# Designing a minibinder against a Weissella nucleotidyltransferase domain

A phenylalanine sits in a loop of the target, a polymerase beta nucleotidyltransferase domain-containing protein from Weissella, and several side chains of a 92-residue minibinder gather around it. Nearby lie a cluster of acidic residues and a partly hydrophobic helix. All structures and binding effects described here are computed, and none has been measured.

Target sequence: MLLNLPTEKLSLNEIKQRVKSIFSQYDIKKAYIYGSYVNGNFDFTSDYDLLLDGFYGKGQPFIGHKASLRELQRKLEKALNREVDIILLSNLMSPSTNKLDEEFKQNVKRDMVLIYGE

Starting binder: MRELIERLRRVRNTEDPEEKRRLAEEALASMDEDMFREIVRAAYANVNVPYPEVSGYPGVYPYSAERYSLYKLEKKAERILVFAEVVERARQ

Co-folded model of the target and the binder:
Amino acid sequence: MLLNLPTEKLSLNEIKQRVKSIFSQYDIKKAYIYGSYVNGNFDFTSDYDLLLDGFYGKGQPFIGHKASLRELQRKLEKALNREVDIILLSNLMSPSTNKLDEEFKQNVKRDMVLIYGE
Amino acid sequence: MRELIERLRRVRNTEDPEEKRRLAEEALASMDEDMFREIVRAAYANVNVPYPEVSGYPGVYPYSAERYSLYKLEKKAERILVFAEVVERARQ
């Protein structure tokens, strides 16, 4: 289980290869990586920070259904051999509640790099 | 190193979110480059040491950047603490 170890930073191509078959199991249009992975502050304490753009609604196992997001998270963590934090595009599109929230959303949009879908 | 460990243990044991954030930021800021490098070496030398899980938070973004940033800070603090303890034990 990747929760036990710091691991080396995977290349972007390696991430893309490992996540493709996992994301294809879900109704996800696109996925991005952001955060320290992209801006150069990645170290042994860092997670892979992922942003997901997909179909979210009634009947979709990804969102609104039990532990499907958590199931996806665990599959990604196993495949990438490091903890994964997930945010949803809908969270970036919601109104900001304060200056910190707005800055976070702007930073994500600035840094995000496509890793799945096109 | 012992002082860093004591600070980080206090972060773990603090329940108030604002105080926990303050203590974590102070603890991490007290770590100099030599301390950090030693902890990094310990992390990569001790691949069987488990990372602790932080709270019941699932690592899926909630609706608040403040709560999310605290979660990320807590994880960093715990990961530093784990290997700072490894370094300190090796000195004994």

The phenylalanine is target F44, which meets helices 3 and 4 of the binder. Helix 4 also faces the acids, target D47, D49, E83 and D85. Every swap is made in the binder, and each mutant is built on and compared with the incumbent, the best design so far.

## Mutant 1: Y61F/A65S

Q: Loop residue Y61 rests against target N91, and A65 in helix 4 against target L100, D101 and F104. What happens when one loses a hydroxyl and the other gains one?

A: Predicted binding is about the same, so the starting design remains the incumbent. F61 shifts to target I87, while S65 keeps D101 and F104 but leaves L100. The small gains and losses may cancel.

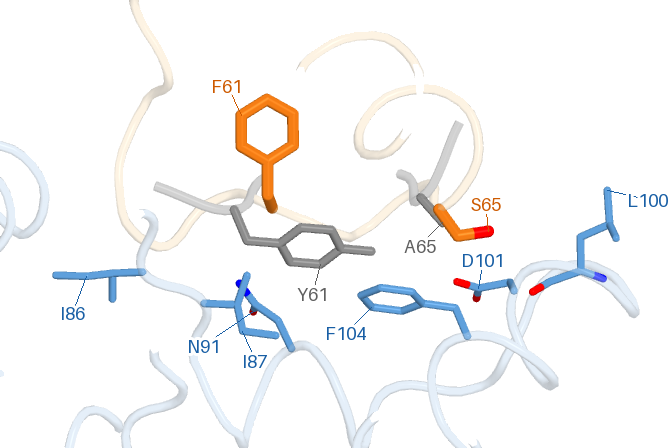
Y61F/A65S near target I87, N91, L100, D101 and F104, with old side chains gray, new ones orange and target residues blue. Each close-up shows one of several predicted models, with close polar atoms joined by dashes; the description keeps to bonds found in a majority of the models.

## Mutant 2: V47P

Q: V47, in a binder loop, only grazes target L5. What does a rigid proline do here?

A: It makes no real difference to predicted binding and is not kept. P47 brushes target N4 and L5, and binder P58 meets target Q73. So light a contact probably contributes little with either side chain.

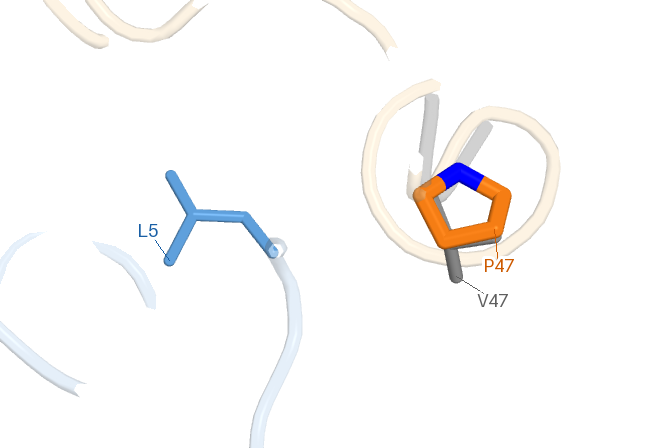
V47P beside target L5.

## Mutant 3: Y61F/Y68W

Q: Y61 touches target N91, and Y68 in helix 4 lies against target F104. How do phenylalanine and the larger tryptophan compare?

A: The mutant is predicted to bind about as well as the incumbent, which stays. W68 spreads across target D85, I87 and F104, while F61 only skims I86. There seems to be room for a bigger ring at 68, with no net benefit in this pairing.

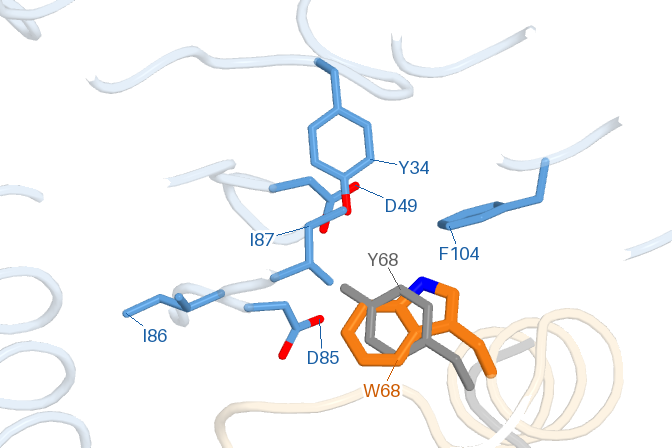
Y68W among target Y34, D85, I87 and F104.

## Mutant 4: K75T

Q: K75 in helix 4 forms salt bridges with target D47, E83 and D85. What follows from a short, uncharged threonine?

A: Predicted binding holds level, and the swap is set aside. T75 makes no lasting contact with the target, and binder E53 now lies near the like-charged target E83. Binder K72 and R79 may cover the acids well enough to make one lysine dispensable.

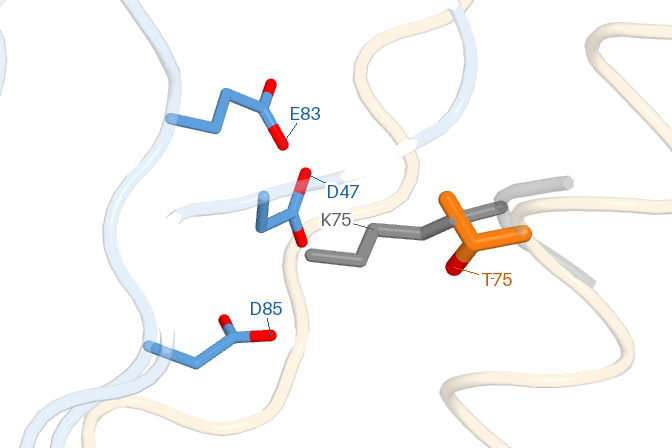
K75T facing target D47, E83 and D85.

## Mutant 5: Y44F

Q: Binder Y44 in helix 3 lightly touches target T7 and E8. Does its hydroxyl matter?

A: The prediction is essentially unchanged, so tyrosine stays. The new ring settles on target P6, but binder F83 loses touch with target F44, perhaps an even trade.

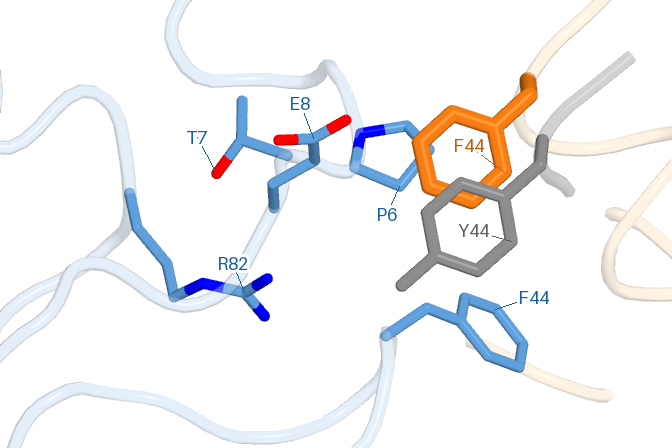
Y44F near target P6, T7, E8, F44 and R82.

## Mutant 6: D32G/E53K

Q: Neither D32 nor E53, both in binder loops, has a steady contact with the target. What comes of replacing the two acids with glycine and lysine?

A: This mutant is predicted to bind better and becomes the incumbent. K53 lies against target L2 and E83, while G32 remains out of contact. Binder F36 also reaches target D43, and binder Y51 reaches target F44. A less negative binder plausibly suits this acidic site, though neither swap is tested alone.

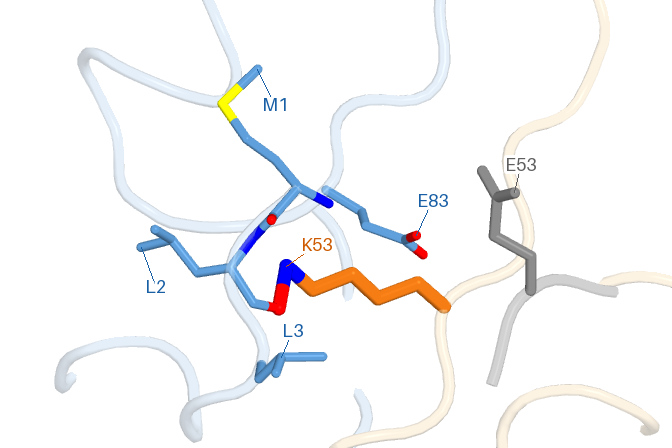
E53K near target L2 and E83.

## Mutant 7: V40S

Q: V40 in helix 3 is one of the side chains pressed against target F44. How does a smaller, polar serine fare?

A: The design is predicted to bind better, and S40 is carried forward. Serine still touches target F44. Binder Y44 gains a hydrogen bond to target R82 and binder K53 a salt bridge to target E77, while binder Y51 moves from target F44 to N4 and binder K76 loses a hydrogen bond to target T45. The smaller side chain may let the surfaces settle differently.

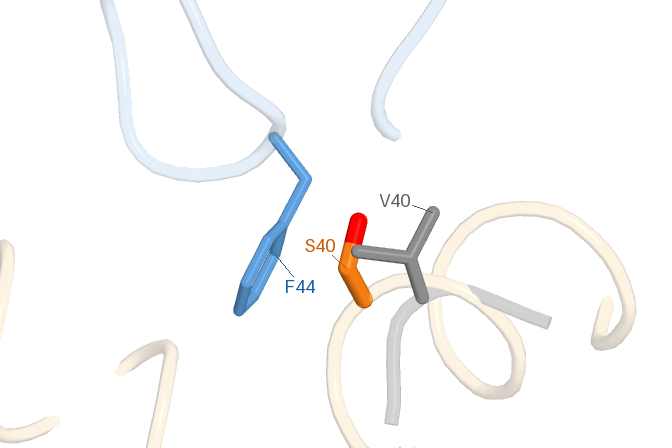
V40S against target F44.

## Mutant 8: A43N/N48S

Q: A43 in helix 3 fits against target P6 and F44, whereas loop residue N48 has no regular partner. What do asparagine and serine bring?

A: The pair is predicted to bind worse and is dropped. N43 keeps target F44 but loses P6, and S48 just brushes N4. Binder Y44 loses target P6 and R82, and the K53 salt bridge goes too. Asparagine may crowd a snug, nonpolar spot, but N48S could share the blame.

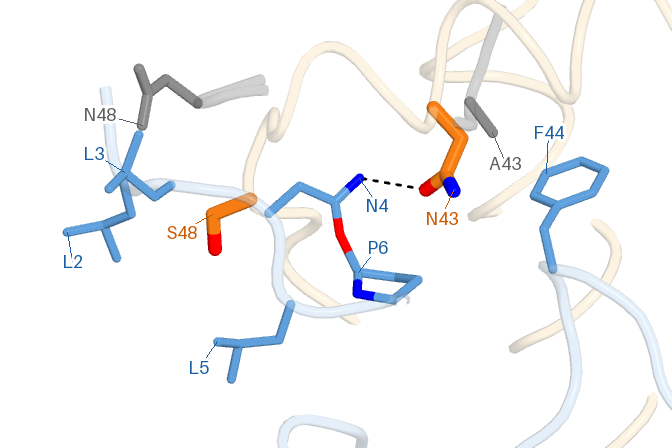
A43N/N48S near target N4, P6 and F44.

## Mutant 9: I39L/Y71R

Q: I39 in helix 3 touches target F44, and Y71 in helix 4 both rests on target D85 and hydrogen-bonds to it. What if they become leucine and arginine?

A: The incumbent stays, as this mutant is predicted to bind worse. L39 still meets target F44, and R71 forms a salt bridge with D85, but binder A65 and Y68 lose target D101 and I87, respectively. A charge pair may be a poor substitute for the tyrosine's fit, although the two swaps cannot be separated.

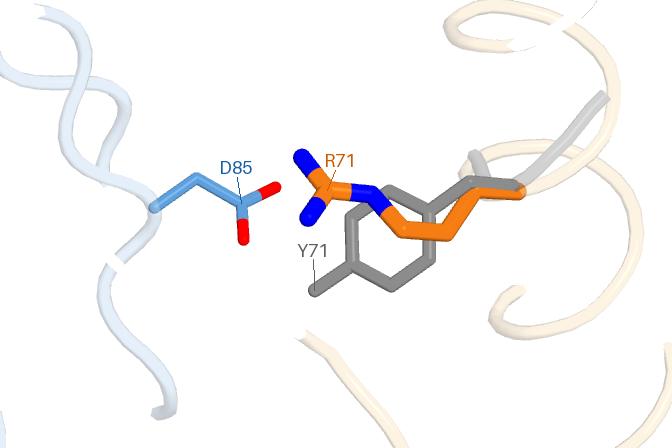
Y71R beside target D85.

## Mutant 10: Y51H/Y68A

Q: Loop residue Y51 lies on target N4 and P6. Y68 hydrogen-bonds to target Y34 and covers I87 and F104. What is the effect of histidine and alanine?

A: Together they are predicted to bind worse, and neither is kept. H51 only skims target L3 and L5, A68 has no steady contact, and binder Y71 lets go of target D85. Lost aromatic surface, at either position or both, is the likely cause.

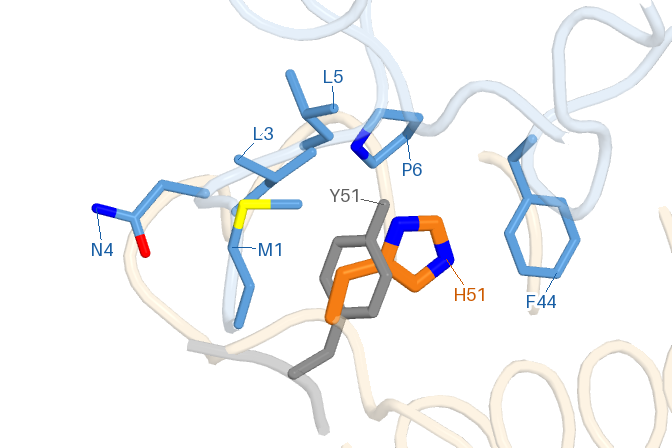
Y51H near target L3, N4, L5 and P6.

## Mutant 11: R79K

Q: R79 in helix 4 rests on target T45, hydrogen-bonds to its backbone and forms salt bridges with target D47 and E83. How does lysine compare?

A: The two come out about even in predicted binding, and arginine stays. K79 keeps the T45 and E83 interactions and gives up D47. Retaining a long, positive side chain seems sufficient.

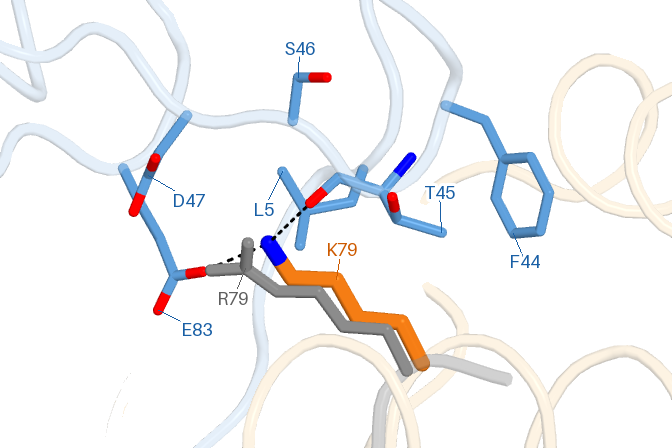
R79K near target T45, D47 and E83.

## Mutant 12: Y61F

Q: In the incumbent, Y61 touches target N91, L92 and F104, and makes a backbone hydrogen bond with N91. What does phenylalanine do on its own?

A: Predicted binding hardly moves, and Y61 remains. F61 keeps the hydrogen bond and trades target L92 for I87. As in mutants 1 and 3, the hydroxyl appears optional.

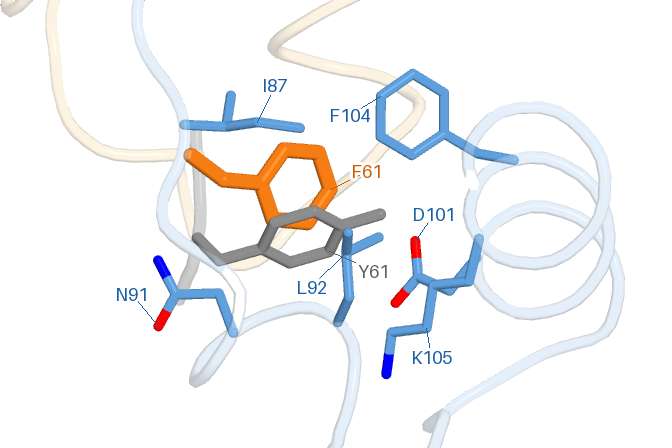
Y61F among target I87, N91, L92 and F104.

## Mutant 13: F83Y

Q: Binder F83 in helix 4 leans on target F44. What does an added hydroxyl change?

A: With tyrosine the design is predicted to bind better, making it the new incumbent. Y83 still leans on target F44, with no hydrogen bond of its own to the target. Binder K76 regains its hydrogen bond to target T45 and binder Y44 reaches target E8, while binder K53 loses target E77. These contacts do not clearly explain the gain.

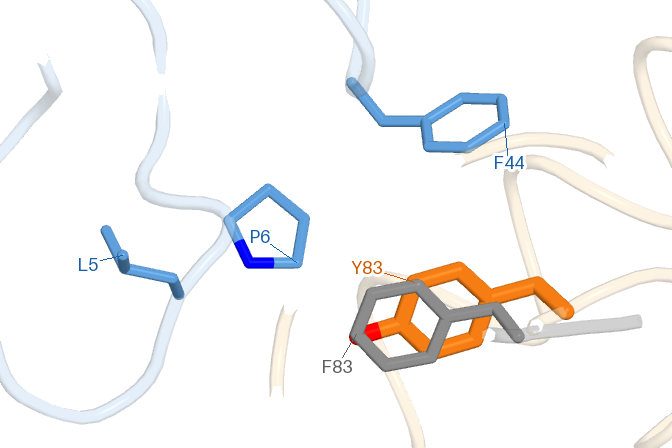
F83Y near target L5, P6 and F44.

## Mutant 14: I39V/K76R

Q: I39 touches target F44. K76 in helix 4 forms a salt bridge with target D43, and both touches and hydrogen-bonds to T45. How do valine and arginine perform?

A: The prediction shows no clear change, so the incumbent stands. V39 and R76 reproduce the old contacts, probably because each preserves the chemistry of the residue it replaces.

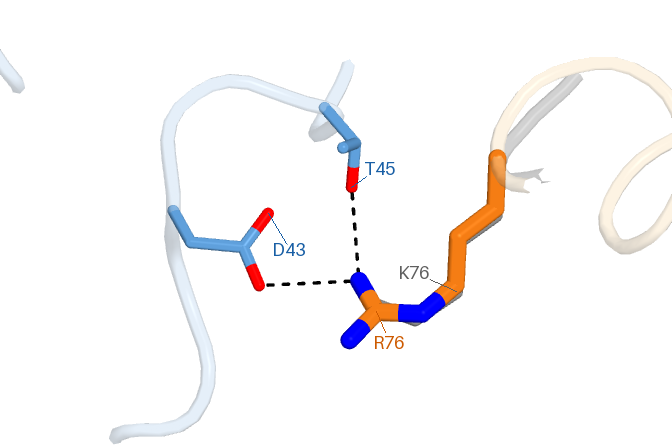
K76R beside target D43 and T45.

## Mutant 15: P62Y/Y71H

Q: Loop residue P62 just grazes target N91, while Y71 lies on target D85 and hydrogen-bonds to it. What results from tyrosine at 62 and histidine at 71?

A: The mutant is predicted to bind worse and is not adopted. Yet Y62 touches target I87, N91, D101 and F104 and hydrogen-bonds to D101, and H71 keeps both interactions with D85. Binder K76 does lose its hydrogen bond to target T45, but the contacts give no clear explanation. Removing proline may loosen the loop, or histidine may fit less well than tyrosine.

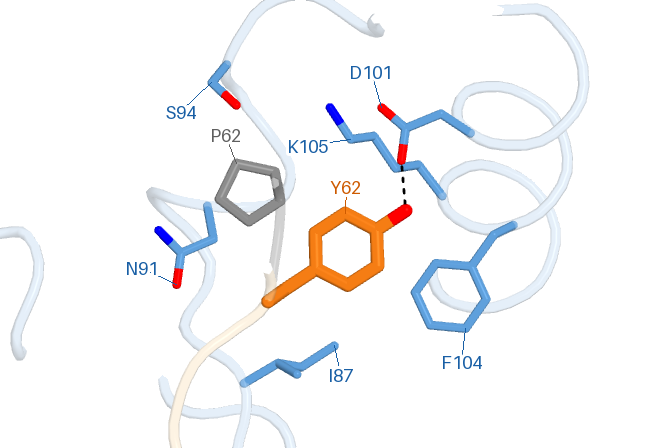
P62Y near target I87, N91, D101 and F104.

## Mutant 16: Y51N

Q: Y51 now lies across target L5 and P6 and hydrogen-bonds to the backbone of target F44. What happens with asparagine?

A: This single swap is predicted to bind worse, so Y51 stays. N51 touches only target N4, while binder K53 loses target E83 and binder K76 its salt bridge to target D43. Asparagine probably lacks the reach and surface to span the two target loops, which also fits the histidine in mutant 10.

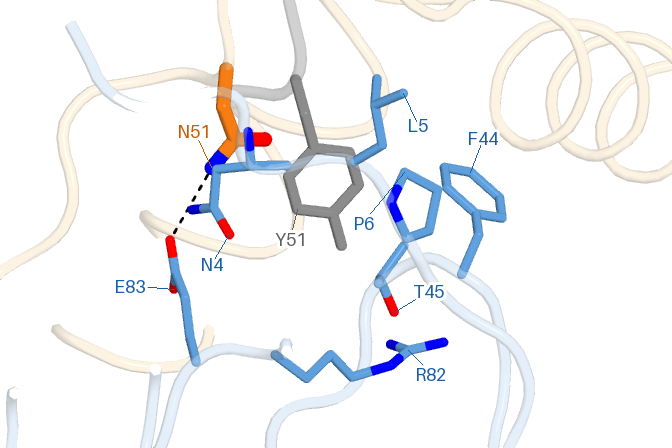
Y51N near target N4, L5, P6 and F44.

## What this target wants

The best design is mutant 13, which carries D32G/V40S/E53K/F83Y. It is predicted to bind far better than the starting design, and its interface is modelled with confidence.

Final binder: MRELIERLRRVRNTEDPEEKRRLAEEALASMGEDMFREISRAAYANVNVPYPKVSGYPGVYPYSAERYSLYKLEKKAERILVYAEVVERARQ

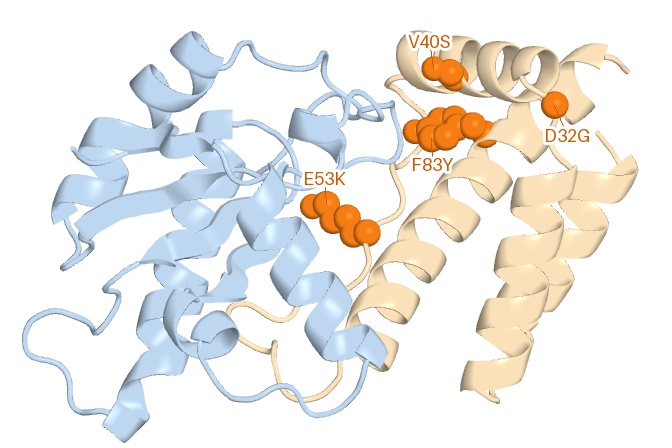
The whole final complex, with the target pale blue, the binder pale orange and side chains that differ from the start as orange spheres.

Around target F44 sit binder F36, I39, S40, A43, Y44 and Y83. Here the predictions favor serine over valine at 40 and tyrosine over phenylalanine at 83, and they tolerate valine at 39. Binder Y51 links this patch to target L5 and P6, and a large aromatic side chain seems to suit it.

Toward the target's acids, the predictions favor a positive face: binder K72, K75, K76 and R79, with K53 and G32 replacing two acids as a pair. Individual charges allow some freedom, since K75T and R79K each change little. Tyrosine is the safest choice at binder 71, against target D85.

Near target I87 and F104, the predictions accept tyrosine or phenylalanine at binder 61 and tyrosine or tryptophan at 68. Binder G59 forms a backbone hydrogen bond with target I86, though no swap tests it.

The clearest thing to avoid is shrinking Y51. A43N/N48S, I39L/Y71R, Y51H/Y68A and P62Y/Y71H are also disfavored, but only as pairs, and the last shows that extra contacts need not improve predicted binding.